# Side-chain swaps in a helical minibinder for 17114_t:CDS:1

## The starting design and how it sits

The starting design is a 64-residue helical minibinder that lies against strands and loops of 17114_t:CDS:1, a protein from Glomeromycetes.

Starting design: LTPIEQFIIKIFGGASEAELRAFANQQSPLDRRFFLLIIEANAAGDGKRIFRLMIEYFREKKKQ

Target, possibly one domain of the protein: MSVETSVSAPPPPISRYGNINSIKPIPIQRSGTLTIKELRPWIRGFDITCIILQHLSRRILKTQQEVELHSFLVADETAVCTLVIWENGQHYRGGDIIHITHGETRVHEGSLELTVNKNFGKIKIIDW

This is the structural model for those sequences.
């Protein structure tokens, strides 16, 4: 069973608190530029540059307002991970080089996911 | 999974150079050319070159 991250941390076997996904840690501030290999679960506030390898999925969330959630496989020189974008995800394609400010990480179904702070985060397509 | 996705996962998953070359040699001429270059950059520990090669690969794929 996957535990907290697919990148670095070993899995715990079983949680005494039932569904571990229902207890979400408060993210720890981690400023500066990181590579994918350096990502840890539940951190925020970092910058990261990566290339989009492939669009993985599109999901529509019908909570208060229709929101498109897009998942991508991304890579840098150190590793791969999943990026989840909640805004303007339809604009990104394989081969795009992106720079994220105020990045965040979470654990979803035992796997580490990269995402972008809802309030302060930005994704910029750059020309490398 | 596309060939580039499988290839990059294999590199960061620790596949041997022999495995990587075997995979590359099974691909289209464009993919093979770039994958072999990326294998060389990986062996040299040249992460910036790996990143640049991925970028150029996608630029060339768009021309097809």
């Amino acid at each position: 069973m996957s535990v907290e991250t697919s990148v670095s941390a070993p899995p715990p076997p079983i949680s005494r608190y039932g569904n571990i996904n229902s207890i979400k840690p408060i993210p720890i501030q981690r400023s500066g530029t990181l590579t994918i290999k350096e990502l840890r679960p539940w951190i925020r506030g970092f910058d990261i540059t990566c290339i989009i390898l492939q669009h993985l999925s599109r999901r529509i969330l019908k909570t208060q307002q229709e929101v498109e959630l897009h998942s991508f496989l991304v890579a840098d020189e150190t590793a791969v991970c999943t990026l989840v974008i909640w805004e303007n995800g339809q604009h990104y394609r394989g081969g795009d080089i992106i720079h994220i400010t105020h990045g965040e990480t979470r654990v979803h179904e035992g796997s580490l996911e990269l995402t972008v702070n809802k309030n302060f985060g930005k994704i910029k397509i750059i020309d490398w | 999974l596309t060939p580039i996705e499988q290839f990059i996962i294999k590199i960061f998953g620790g596949a041997s150079e022999a495995e990587l070359r075997a995979f590359a040699n099974q691909q289209s001429p464009l993919d093979r050319r770039f994958f072999l270059l990326i294998i060389e950059a990986n062996a040299a520990g040249d992460g910036k070159r790996i990143f640049r090669l991925m970028i150029e690969y996608f630029r060339e794929k768009k021309k097809q």

On binder helix 1, E5 hydrogen-bonds to target Q54, I8 meets target L53, and F12 covers target E77 through V80. On helix 4, F51, M54, I55 and F58 rest on a largely nonpolar surface that includes target I51, L53, I97 and W128. Binder R59 forms a salt bridge with target D127.

All structures and binding effects described here, however plausible, are computed rather than measured. Each mutant is built on and compared with the current lead, the best design at that point.

## The contact faces of helices 1 and 4

With I8M+F58W, the modelled interaction gets much weaker. In the current lead, binder I8 and F58 share target L53, and F58 also lies against target I51, G94 and G95. Glycines let a ring approach the backbone closely, so tryptophan may be too bulky here. The mutant cannot be placed reliably, however, and the effects of the two swaps cannot be separated.

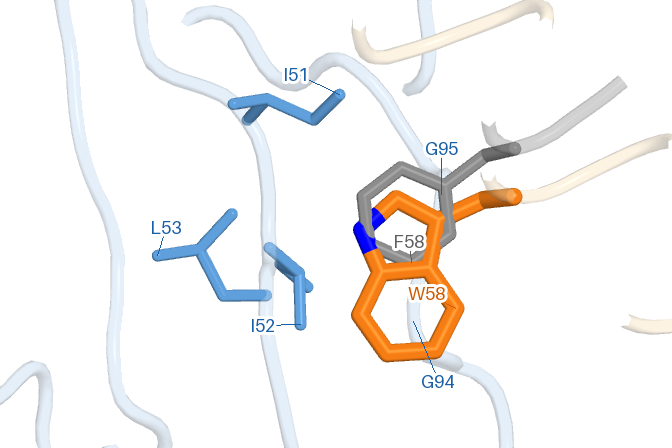
F58W is shown with the old side chain in gray, the new one in orange, and target I51, I52, L53, G94 and G95 in blue. Here and below, any dashes link polar atoms that lie close in one sampled model; the discussion ignores those that don't recur across predictions.

I55P makes the modelled interaction much weaker. Binder I55 sits within helix 4 against target I97 and W128, and the mutant has no dependable binding position. Proline lacks the backbone NH that a helix uses for hydrogen bonding, so it probably distorts helix 4 as well as removing a branched nonpolar contact.

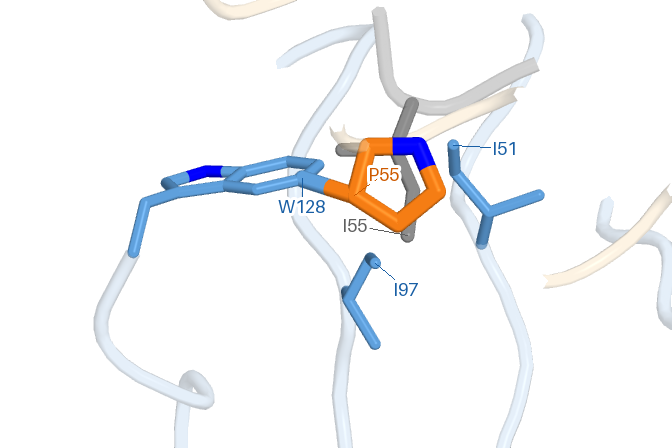
I55P is shown beside target I51, I97 and W128.

For E5L+F58W, the modelled interaction is weaker. Binder E5 touches target Q54 and L73; leucine could suit L73 but cannot replace the hydrogen bond to Q54. Tryptophan again enlarges the ring facing target G94 and G95. Either swap could be responsible, and the predicted complex is too uncertain to decide between them.

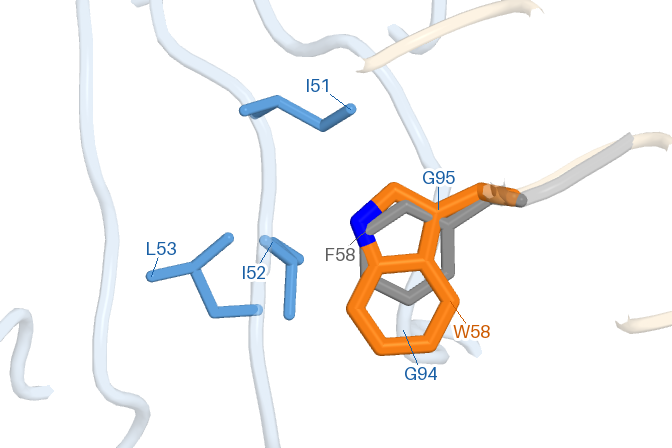
F58W, laid onto the earlier design's pose, appears with target I51, L53, G94 and G95.

I4Y+G47F leaves the modelled interaction about the same. Binder I4 has no consistent partner, whereas Y4 rests on target L53 and hydrogen-bonds to its backbone. Binder G47 only grazes target E77, while F47 lies against E77 and T78.

The binder also shifts. Its F12 gains target L53 and L73 but loses E77, and its F51 gains target A75, while its E5 and I8 part from target L73 and L53, respectively. Gains and losses appear to cancel, and the swaps are not kept.

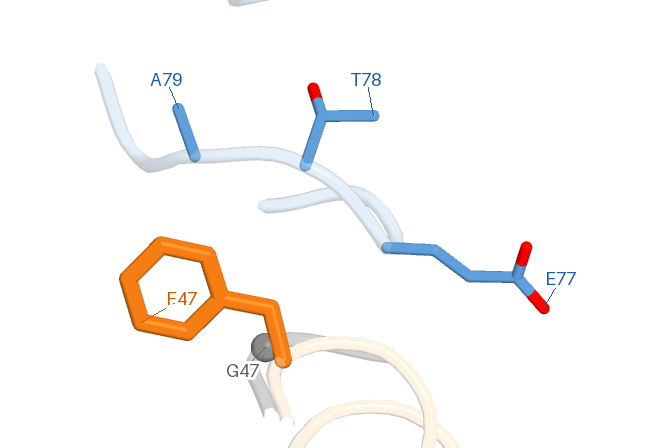
G47F is shown near target E77, T78 and A79, with the old binder laid onto the new pose.

R52A+R59I gives a much weaker modelled interaction. On helix 4, binder R52 only brushes target W128, but R59 pairs with target D127, which isoleucine cannot do. Losing that salt bridge is a plausible cause, although both swaps remove positive charge and the mutant yields no trustworthy complex to inspect.

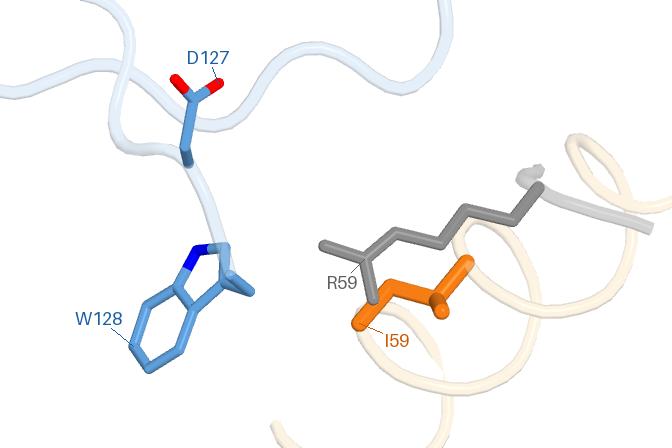
R59I is shown with target D127 and W128.

The single swap F51L weakens the modelled interaction. Binder F51 reaches from helix 4 to target C50, I51, D76, I97 and W128, and with leucine the binder's placement becomes uncertain. Leucine is also hydrophobic, which suggests that this site favors the size or flat face of the ring.

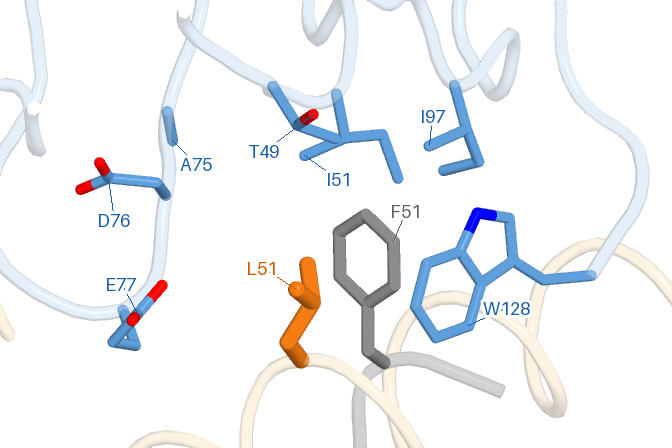
F51L is shown among target I51, D76, I97, W128 and their neighbors.

## The N-terminus and helix 4

With L1M, the modelled interaction gets much stronger. Binder L1, in the N-terminal loop, has only a glancing contact with target Q54, and M1 has no consistent contact at all. The contacts do not explain the gain. This mutant becomes the current lead, so M1 is carried forward.

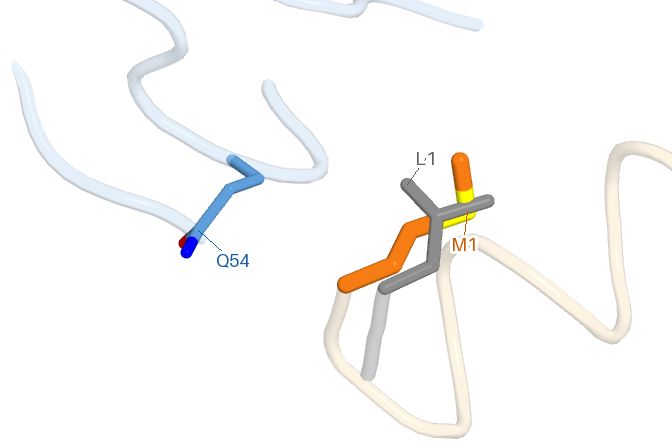
L1M is shown with target Q54.

F51Y+R59Q makes the modelled interaction much weaker, and no reliable complex emerges. Tyrosine adds a hydroxyl where binder F51 meets target I51, I97 and W128, and burying that group without a partner would be costly. Glutamine removes the charge that binder R59 offers to target D127. Either change, or both, could account for the loss.

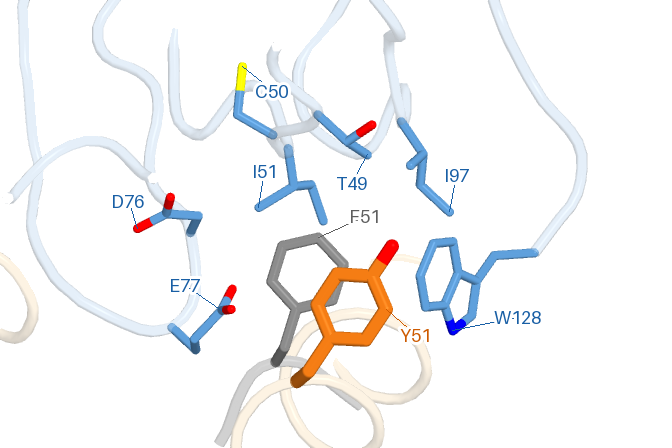
F51Y, laid onto the earlier design's pose, appears with target C50, I51, D76, I97 and W128.

After K62R, the modelled interaction is stronger. Binder K62, near the end of helix 4, hardly reaches target G94. R62 hydrogen-bonds to that residue's backbone, lies against target G95 and forms a salt bridge with target D96. Arginine's broad guanidinium group can serve several acceptors at once, which apparently outweighs the nearby positive charge of target R93. R62 joins M1 in the current lead.

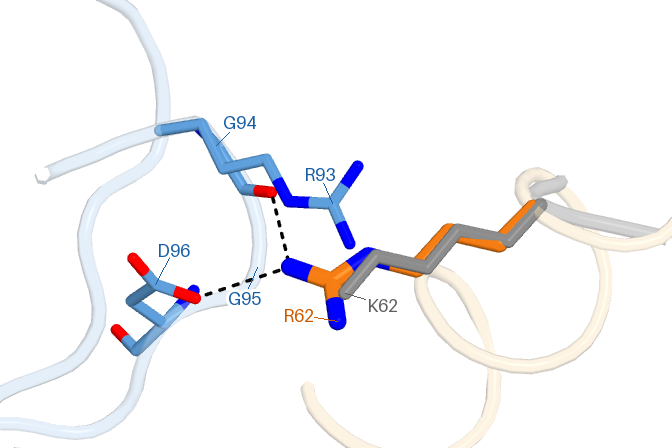
K62R is shown with target R93, G94, G95 and D96.

## Helix 3 and the aromatic contacts

I39T leaves the modelled interaction much weaker. Binder position 39 lies on helix 3, and neither residue there keeps a contact with the target. The only difference at the interface is that binder F51 gains target E77, which does not explain the loss. A smaller, polar threonine might disturb the binder's own packing, but this is conjecture.

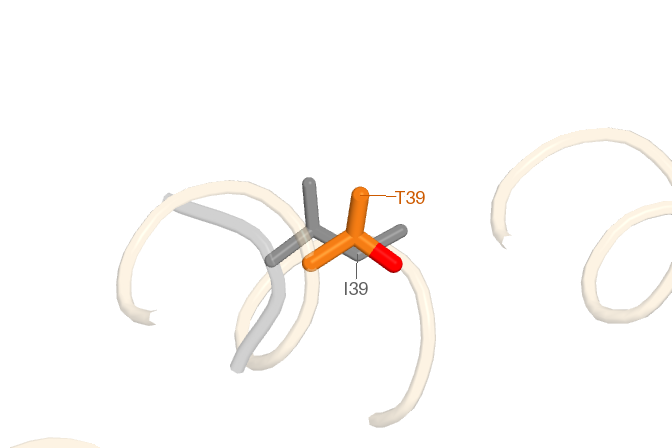
I39T is shown with no target residue close enough to be drawn.

For I9T+F51N, the modelled interaction gets much weaker. In the current lead, binder I9 on helix 1 touches target L73, and binder F51 meets target C50, I51, D76 and W128. The mutant cannot be positioned with confidence. Both swaps put smaller, polar side chains against nonpolar surface, probably loosening both helices, though their separate shares are unknown.

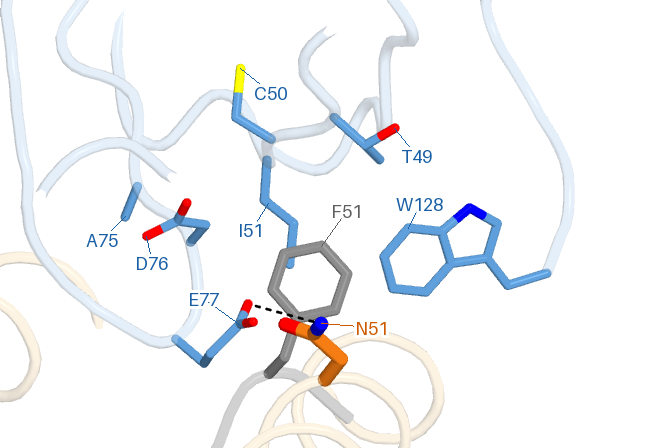
F51N is shown among target C50, I51, D76, W128 and their neighbors.

E5R+F12Y greatly weakens the modelled interaction. Binder E5 rests on target Q54 and L73, while R5 keeps Q54 and trades L73 for L56. Binder F12 spans target E77, T78, A79 and V80, but Y12 retains only V80. A new hydrogen bond from binder T2 to target Q54 does not compensate. The added hydroxyl may displace the ring, although the charge reversal at position 5 could also matter.

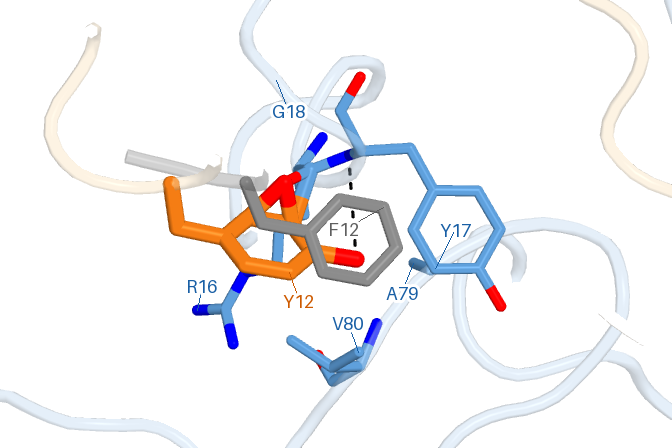
F12Y is shown with target R16, Y17, G18, A79 and V80, with the old binder laid onto the new pose.

With F12G+F58L, the modelled interaction is much weaker and the binder's placement is unresolved. Glycine removes the ring covering target E77 through V80 and tends to destabilize helices. Leucine shrinks the side chain facing target I51, L53, G94 and G95. Each contact helix loses an aromatic residue, and both losses may contribute.

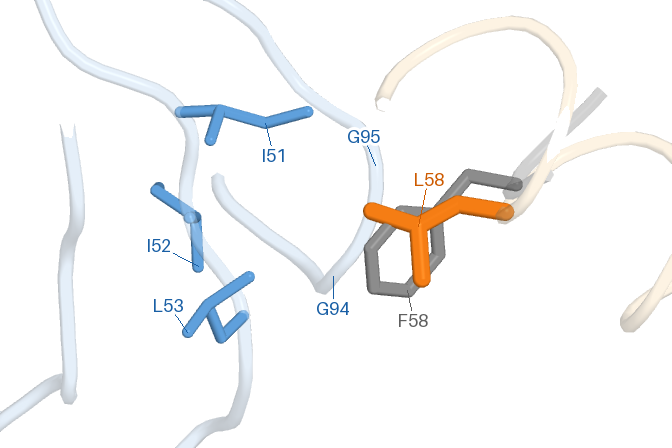
F58L is shown with target I51, I52, L53, G94 and G95.

## The target surface around G94 and Q54

R62F makes the modelled interaction much weaker. Binder F62 merely skims target G94, giving up arginine's backbone hydrogen bond there, its contact with target G95 and its salt bridge with target D96. Taken with the lysine result, this suggests that the site rewards arginine's combination of reach, charge and hydrogen bonding more than bulk or charge alone.

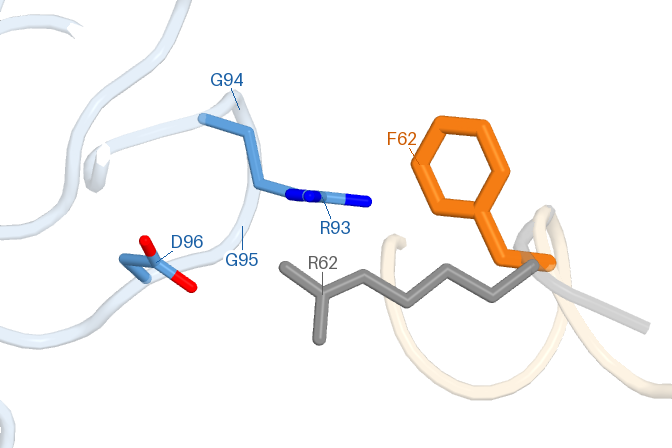
R62F is shown with target R93, G94, G95 and D96.

When F58L is made alone, the modelled interaction gets much weaker. Binder F58 bridges target I51 and L53 and the backbone at G94 and G95, whereas the leucine mutant has no convincing fit. This swap is therefore damaging even with binder F12 intact. A flat ring probably covers the glycines better than a branched side chain can.

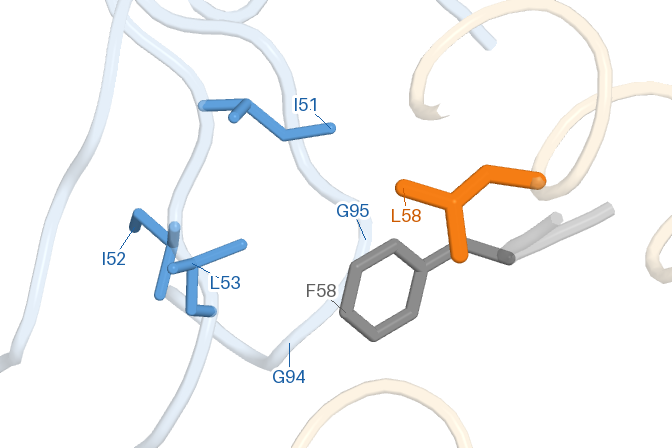
F58L appears beside target I51, I52, L53, G94 and G95.

E5S+I8M strengthens the modelled interaction. In the current lead, binder E5 touches target Q54 and L73 but no longer makes its original hydrogen bond. The shorter S5 hydrogen-bonds to Q54 and leaves L73, while binder M8 keeps the contact that I8 has with target L53.

Elsewhere, binder T2 settles against target Q54 with a backbone hydrogen bond, binder M54 gains target D76, and binder F51 loses target I51. Serine may let the start of helix 1 approach Q54 more closely, but neither swap is tested alone. Both are kept, showing that M8 is acceptable in this setting.

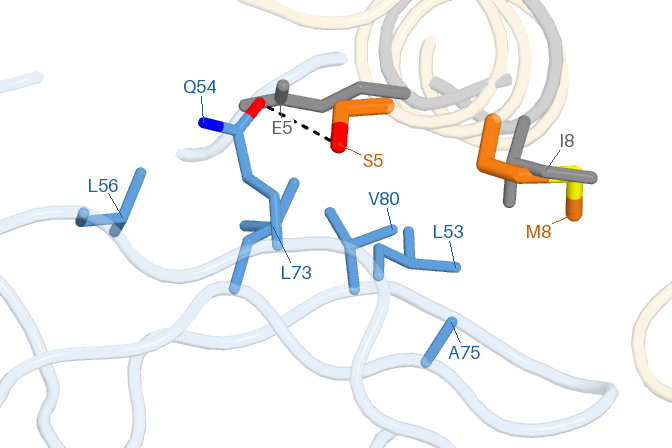
E5S+I8M is shown with target L53, Q54, L56, L73, A75 and V80.

## What the target wants from a binder

The best design overall carries L1M+E5S+I8M+K62R. Its modelled interaction is much stronger than that of the starting design, and its interface is predicted with confidence.

Final design: MTPISQFMIKIFGGASEAELRAFANQQSPLDRRFFLLIIEANAAGDGKRIFRLMIEYFREKRKQ

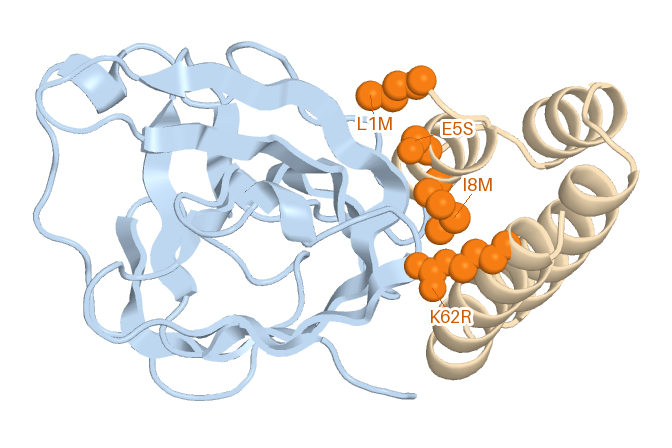
The final complex is shown with the target in pale blue, the binder in pale orange, and side chains that differ from the start as orange spheres.

The predictions favor a nonpolar face built from two helices. On binder helix 4, phenylalanine outperforms leucine both at position 51, against target C50, D76, I97 and W128, and at position 58, against target I51, L53, G94 and G95. Binder M54 and I55 fill the space between them. On helix 1, F12 covers target E77 through V80, while M8 and I9 supply nonpolar contacts to target L53 and L73.

At the edges, the predictions favor well-matched polar groups. Arginine at binder position 62 engages target G94 and D96, and serine at position 5, tested only with M8, joins the binder's T2 backbone in hydrogen bonding to target Q54. Methionine at binder position 1 and isoleucine at 39 are also preferred, for reasons the contacts do not reveal.

The predictions argue against proline at binder position 55, leucine at 51 or 58, phenylalanine at 62 and threonine at 39. Tryptophan at 58, polar residues at 9 or 51, replacement of F12 and loss of R59 also look unfavorable, but that evidence comes only from paired swaps, and the R59 salt bridge is not among the final design's contacts.